# Tuning a helical minibinder against a mussel C-type lectin protein

The starting design is an 84-residue minibinder that lays three helices against a mostly helical part of its target, a C-type lectin domain-containing protein from freshwater mussels (Unionidae).

Target sequence: MSKLRQILLLSFIFCFGVVESSYRRHRRPNLIQRIEMGLNRIWSHVGKKICPEQYDLYAGDGGPFCYKIITEFCKNWTSARELCLAEGADLMTFTEKNFQEFREIIKDLYNIHAFECGPYAWVGATDATTDSVWLLVTGARLVDNSVMWATGEPGLGSSGKNCGILDGANLDFYMADENCEREAIPICQLILG

Starting design: SKEENKKEAKEIEKEIKKFYKKISLEEVKKNYKIFQNQAKKAEMFKKLMKEMDDEEVKEMYEFAVMIIKIGLRLSAKYIKEKSQ

Here is the predicted structure of the unmutated complex.
Amino acid sequence: MSKLRQILLLSFIFCFGVVESSYRRHRRPNLIQRIEMGLNRIWSHVGKKICPEQYDLYAGDGGPFCYKIITEFCKNWTSARELCLAEGADLMTFTEKNFQEFREIIKDLYNIHAFECGPYAWVGATDATTDSVWLLVTGARLVDNSVMWATGEPGLGSSGKNCGILDGANLDFYMADENCEREAIPICQLILG
Amino acid sequence: SKEENKKEAKEIEKEIKKFYKKISLEEVKKNYKIFQNQAKKAEMFKKLMKEMDDEEVKEMYEFAVMIIKIGLRLSAKYIKEKSQ
């Protein structure tokens, strides 16, 4: 049985009458929602054939790219970046188009898995070269009014907080500036050619 | 096979028609948005599929596109009919 037939039988057709047996607070997916679930399984399988092993595909607005969220590692910013570079990737960066959707991905993952060093993840953003001039690891300028910054961030210059971090404990996974020697989980991003 | 996929798509089309006859205009509009979002995803994969060597993966992509097109067409049809 081909993989497509397997997905169809388990996701679309055989799920048409099936409802998850769940007490009182579940809504049954209607026909169109079940079709959406099957389509999303197709995208997931296709993505696994596009991205390297252990990388997931982001195919939403501001994509596509491959990413890996490494919840079991606690690394300072430089070590996190070196880990990603060794795999041919770099630290994750965001655009206005993808930040909110990807923030929800990170939040959903944290609800399922504890991050080894708490709900903190590095972003490929730094102002270490020129204080208060934030640059993405891609070389692009990150402006102070970017949607990625939490309210009141980044902090005042010369604070010794020269790396961008997603803060899930205090800032709902919006970005703040942080000491680059702090440990947080790496997120690696591989841009598709 | 491609013939089997067309047969399955035709069965899914029949089920969508039956469902859309029973639900409100507002619900059809909501489901139309779901198919529009799926079409955006399919468009993002389109370029990547041109370079794909795996024929099974291409077949899966083409089936997904077929289902999305059916959903868009039926959504537009039933929005028009229910708006009259």

Binder helix 1 meets the target around Ile32, helix 2 runs past target Trp43 to the loop at Ala59 and Gly60, and helix 3 lies against target Trp43, Val46 and Leu4. All structures and binding outcomes here are computer predictions, not measurements.

Each step makes a swap in the template, the best binder so far, and only swaps that rank higher are carried forward.

## 1. M44W

Binder Met44, in helix 2, rests on target Ala59 and Gly60. What does a bulky tryptophan do here?

Prediction: The rank hardly moves. Trp44 covers the same loop residues, so its extra bulk apparently finds nothing more to grip.

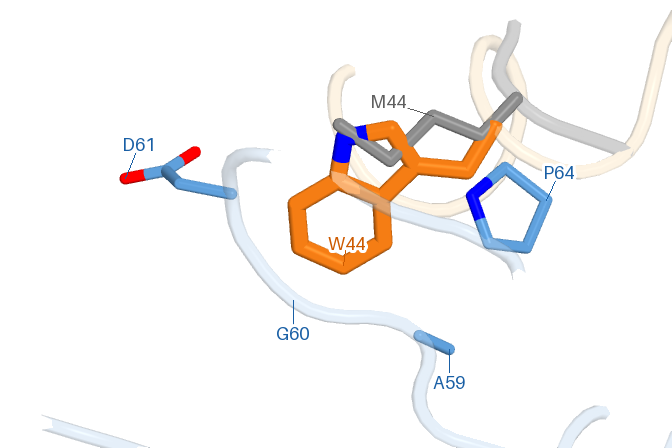
M44W near target Ala59 and Gly60, with the old side chain gray, the new one orange and target residues blue. Only one of the repeated predictions is pictured each time, with dashes for its possible hydrogen bonds; the text goes by what most predictions agree on, which may be fewer bonds.

## 2. E15H

Binder Glu15, in helix 1, only grazes target Phe16 and Leu31. How does histidine compare?

Prediction: Predicted binding is about the same. His15 settles against target Phe16, but this contact is probably too peripheral to matter.

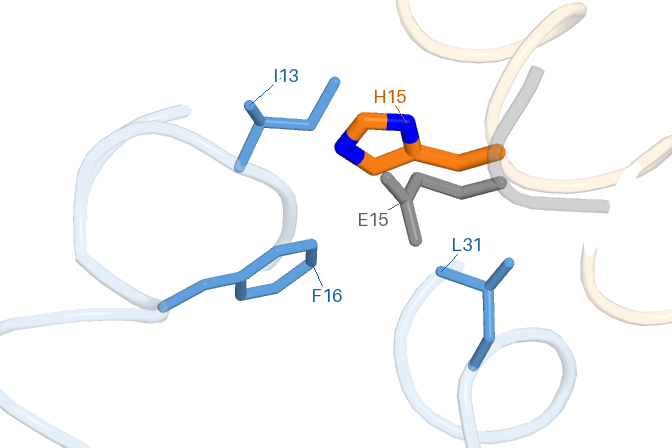
E15H beside target Phe16 and Leu31.

## 3. I16V

Binder Ile16, in helix 1, touches target Ile32 and Ile35. What happens with the smaller valine?

Prediction: The design ranks level with the template. Val16 keeps target Ile32 and lets go of Ile35, suggesting that the latter contact is dispensable.

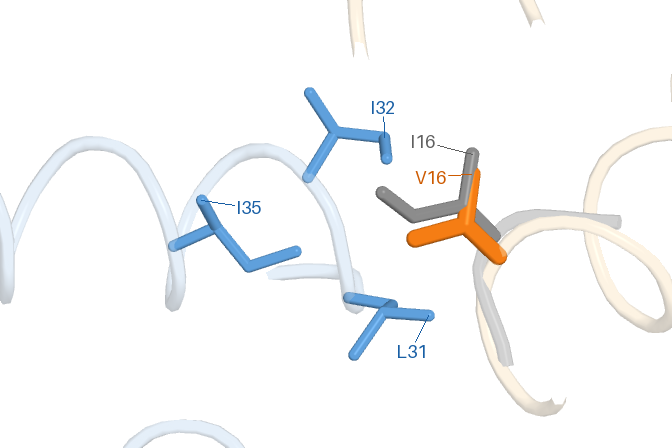
I16V with target Ile32 and Ile35.

## 4. F45L

Binder Phe45, in helix 2, sits among target Trp43, Val46, Ile50, Leu57 and Ala59. How does leucine fare?

Prediction: The swap is predicted to strengthen binding, and it enters the template. Leu45 retains only target Trp43, Leu57 and Ala59, while binder Asp54 gains a salt bridge to target Lys49. A smaller nonpolar side chain may fit this hydrophobic patch more comfortably, letting the binder settle.

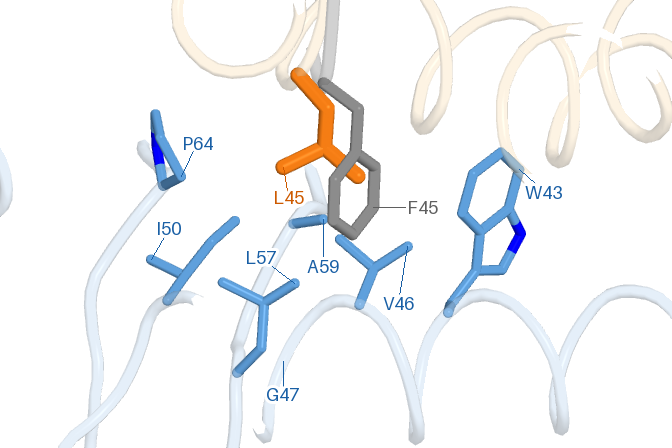
F45L among target Trp43, Val46, Ile50, Leu57 and Ala59.

## 5. Q38E

Binder Gln38, in helix 2, touches target Leu39 and hydrogen-bonds to Asn40 and Trp43. What follows from giving it a negative charge?

Prediction: The model sees little difference. Glu38 loses the bond to target Asn40 and lies near the like-charged Glu36, but keeps Leu39 and the Trp43 bond, which may suffice.

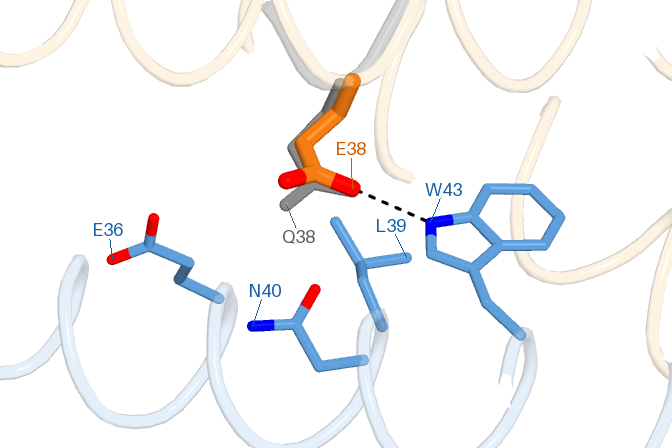
Q38E with target Glu36, Leu39, Asn40 and Trp43.

## 6. M60Q

Binder Met60, in helix 3, contacts target Lys3, Leu4, Ile42 and His45. What does polar glutamine do?

Prediction: Predicted binding holds steady. Gln60 still touches target Leu4 and His45, and a new hydrogen bond to His45 perhaps offsets the contacts lost here and elsewhere along helix 3.

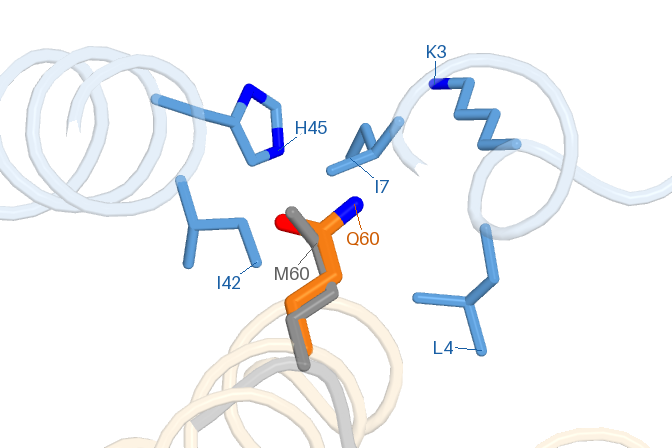
M60Q among target Lys3, Leu4, Ile42 and His45.

## 7. E8K

Binder Glu8, in helix 1, brushes target Arg5 in the template. Does reversing its charge matter?

Prediction: The swap is computed to be neutral. Lys8 has no lasting contact with the target, and the old one was probably too faint to be missed.

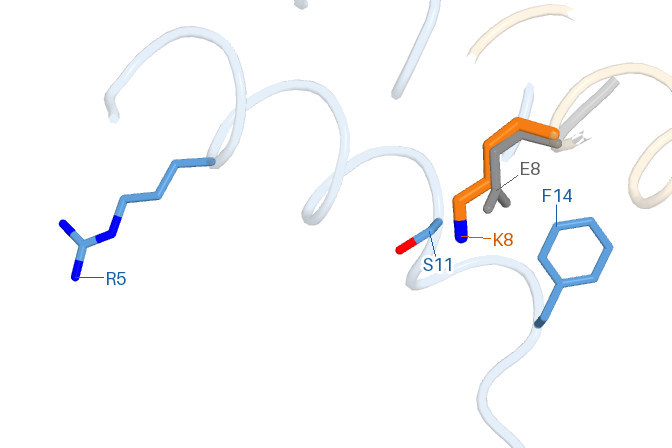
E8K near target Arg5.

## 8. A42L

Binder Ala42, in helix 2, lies against target Trp43. What comes of a larger leucine?

Prediction: The rank is essentially unchanged. Leu42 also touches target Trp43, but binder Ile68 loses that ring and binder Ala64 loses target Ile42. The added bulk may simply trade one contact for another.

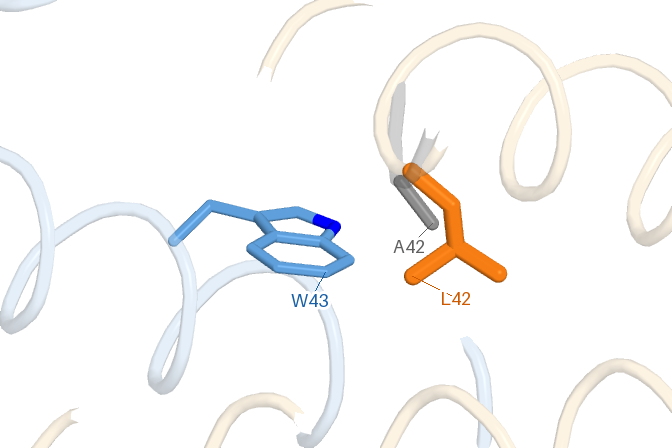
A42L against target Trp43.

## 9. L45K

Binder Leu45 nestles against target Trp43, Leu57 and Ala59. How does lysine compare?

Prediction: The design is less likely to bind, by the model, so leucine stays. Lys45 keeps only target Trp43, and the bridge from binder Asp54 to target Lys49 disappears. A charge probably suits this oily patch poorly, since burying it means shedding water.

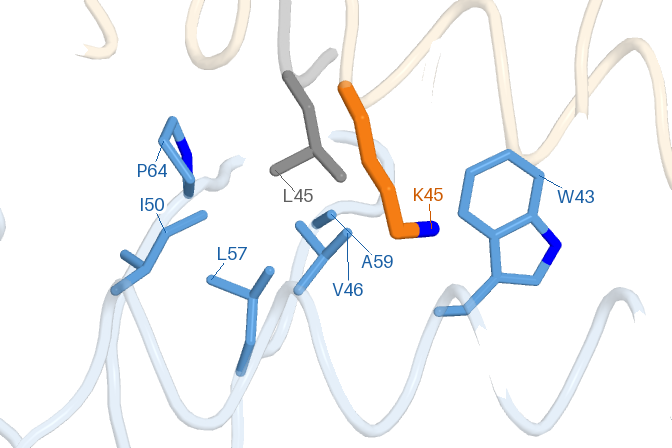
L45K with target Trp43, Leu57 and Ala59.

## 10. E4R

Binder Glu4, early in helix 1, is only just in reach of target Arg5. What does arginine do here?

Prediction: Predicted binding is much as before. Arg4 lies against target Arg5 despite their like charges, while binder Glu8 forms a salt bridge with that same residue. The effects may cancel.

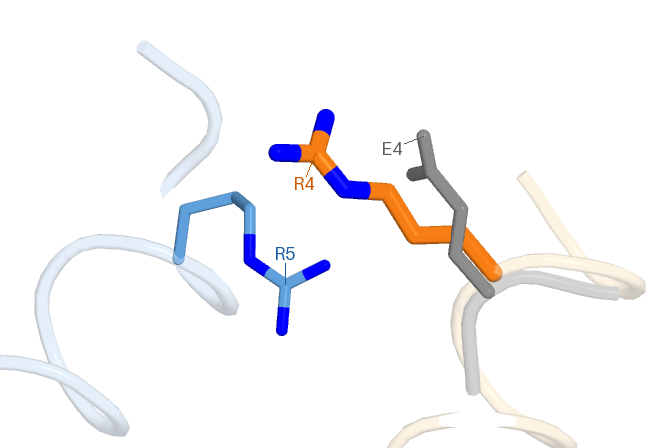
E4R beside target Arg5.

## 11. I34M

Binder Ile34, in helix 2, leans on target Ile32 and Glu36. How does flexible methionine fare?

Prediction: It ranks alongside the template. Met34 keeps only target Glu36, and binder Ile67 picks up target Leu39. Other binder residues still cover target Ile32, which may explain the tolerance.

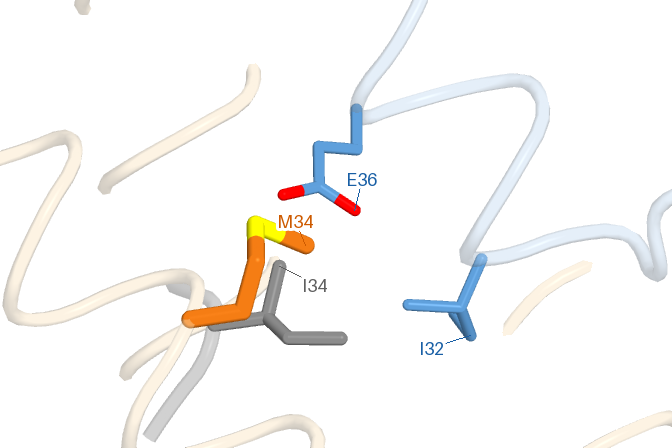
I34M with target Ile32 and Glu36.

## 12. K41L

Binder Lys41, in helix 2, hydrogen-bonds to target Asn40 and touches Trp43 and Ala59. What happens with leucine?

Prediction: The swap is computed to be unfavorable and is dropped. Leu41 holds only target Trp43, while binder Ile68 leaves that ring and binder Asp54 loses its salt bridge. Lysine probably fits because its long stem can cover the ring while its tip donates a hydrogen bond, which leucine cannot do.

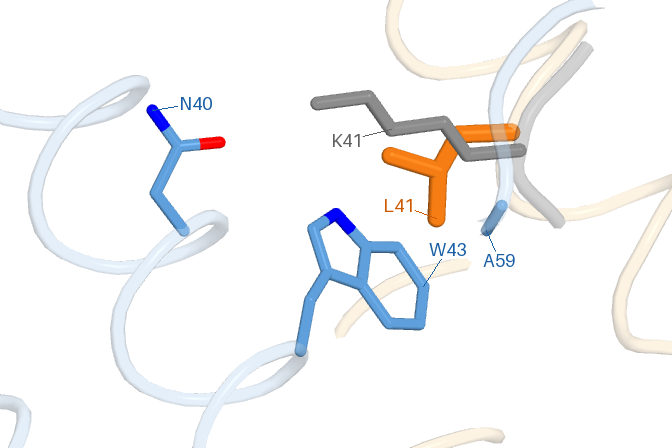
K41L with target Asn40, Trp43 and Ala59.

## 13. I16V

Binder Ile16 still touches target Ile32 and Ile35. What does valine do now that the template carries F45L?

Prediction: Again the rank barely shifts, and Val16 keeps only target Ile32. Binder Ile67 gains target Leu39, and binder Asp54 loses its salt bridge. Losing that bridge is therefore unlikely to explain steps 9 and 12 by itself.

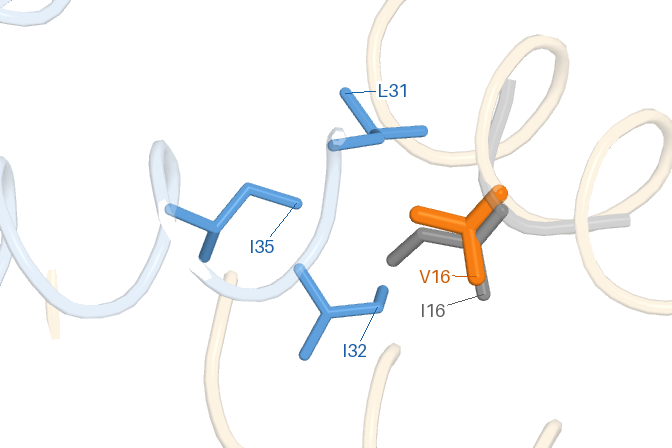
I16V beside target Leu31, Ile32 and Ile35.

## 14. Y20L

Binder Tyr20, in helix 1, rests on target Ile32. How does leucine compare?

Prediction: The design is about as likely to bind, by the model. Leu20 makes no persistent target contact and the Asp54 bridge lapses, while binder Phe63 gains target Phe12. The tyrosine seems to contribute little.

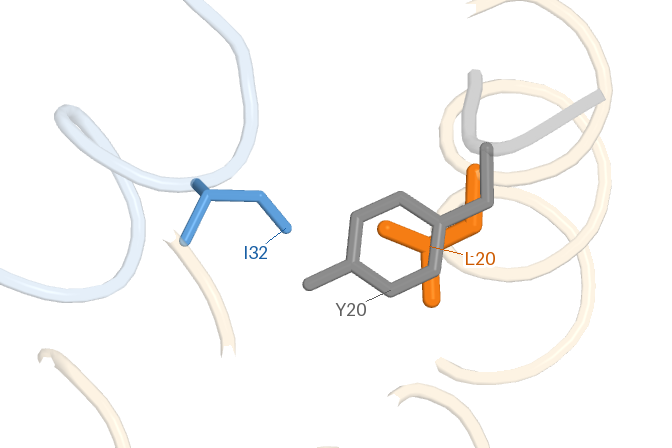
Y20L near target Ile32.

## 15. M44N

Binder Met44 touches target Ala59 in the template. What does a short, polar asparagine do?

Prediction: Predicted binding is stronger, and the swap is carried forward. Asn44 hydrogen-bonds to the backbone of target Ala59 and Gly60 and touches Gly63, while binder Met52 gains target Lys49. This glycine-rich loop offers exposed backbone, so an amide probably suits it better than methionine or tryptophan, which only lie against it.

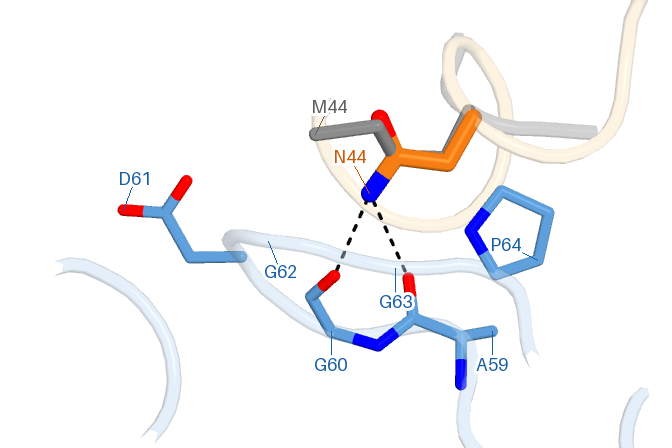
M44N at the target loop containing Ala59, Gly60 and Gly63.

## 16. E56G

Binder Glu56, in helix 3, touches target Lys3 and hydrogen-bonds to its backbone. What if the side chain is removed?

Prediction: The model registers no real change. Gly56 has no stable target contact, so the bond to the target's possibly mobile N-terminus seems to count for little.

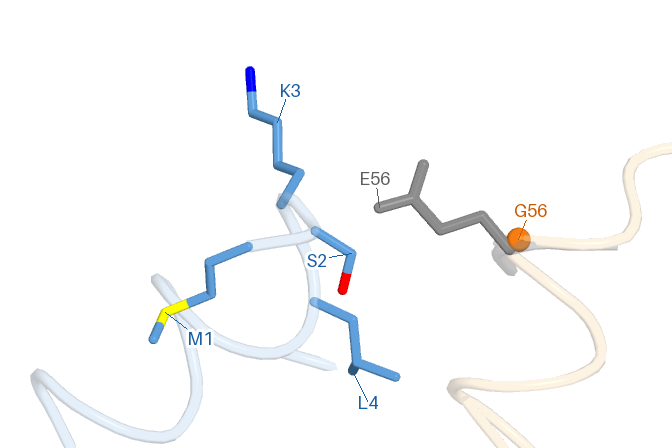
E56G near target Ser2, Lys3 and Leu4.

## 17. Y61W

Binder Tyr61, in helix 3, lies against target Trp43. How does a larger ring fare?

Prediction: The two rank about equally. Trp61 keeps target Trp43, suggesting that either aromatic serves, although binder Met49 and Met52 lose target Ile50 and Lys49, respectively.

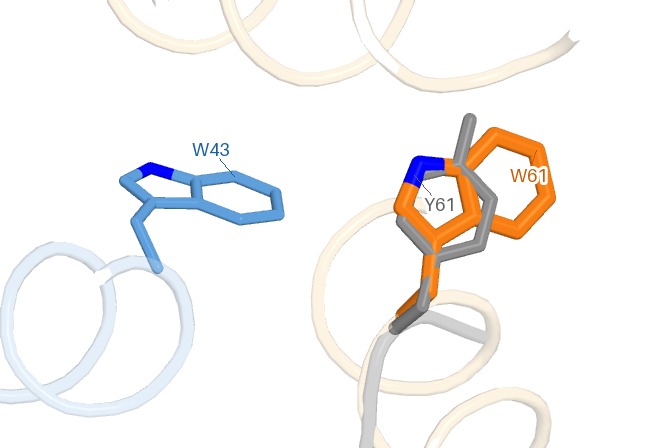
Y61W against target Trp43.

## 18. F19L

Binder Phe19, in helix 1, covers target Asn30, Leu31 and Ile32. What does leucine do here?

Prediction: Predicted binding stays level. Leu19 gives up target Asn30 but keeps Leu31 and Ile32, and binder Ile12 gains target Ile35. Retaining the nonpolar contacts seems to be enough.

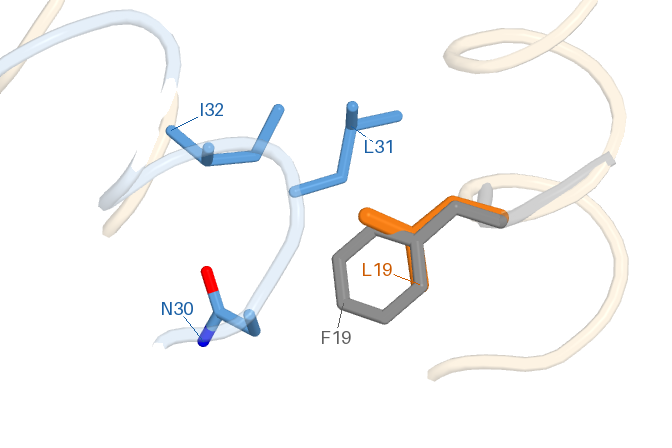
F19L with target Asn30, Leu31 and Ile32.

## The resulting design

The best design overall is F45L/M44N. It ranks far higher than the starting design, and the model is confident in its interface.

Final sequence: SKEENKKEAKEIEKEIKKFYKKISLEEVKKNYKIFQNQAKKAENLKKLMKEMDDEEVKEMYEFAVMIIKIGLRLSAKYIKEKSQ

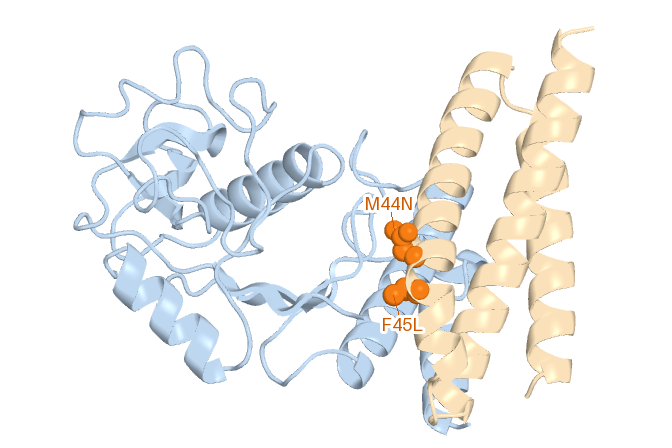
The final complex, with the target pale blue, the binder pale orange and the side chains changed by F45L/M44N as orange spheres.

## What this target wants from a binder

The predictions favor a close chemical match along binder helix 2. Position 45 does best with a medium nonpolar side chain against target Trp43, Leu57 and Ala59: leucine outranks both phenylalanine and lysine. Position 44 does best with asparagine, a short amide that bonds to the backbone of target Ala59 and Gly60. At position 41, the model prefers lysine, which spans target Trp43 and bonds to Asn40.

Around this core, binder positions 38, 42, 61, 64 and 68 also enclose target Trp43, with glutamine or glutamate accepted at 38, alanine or leucine at 42, and tyrosine or tryptophan at 61. Binder positions 16, 19, 20 and 34 cover target Ile32 and tolerate the individual nonpolar swaps tried. Changes at the edges, at binder positions 4, 8, 15, 56 and 60, make little predicted difference.

The predictions argue against a positive charge at 45 and against a purely nonpolar residue at 41. They give no reward for extra bulk at 42, 44 or 61.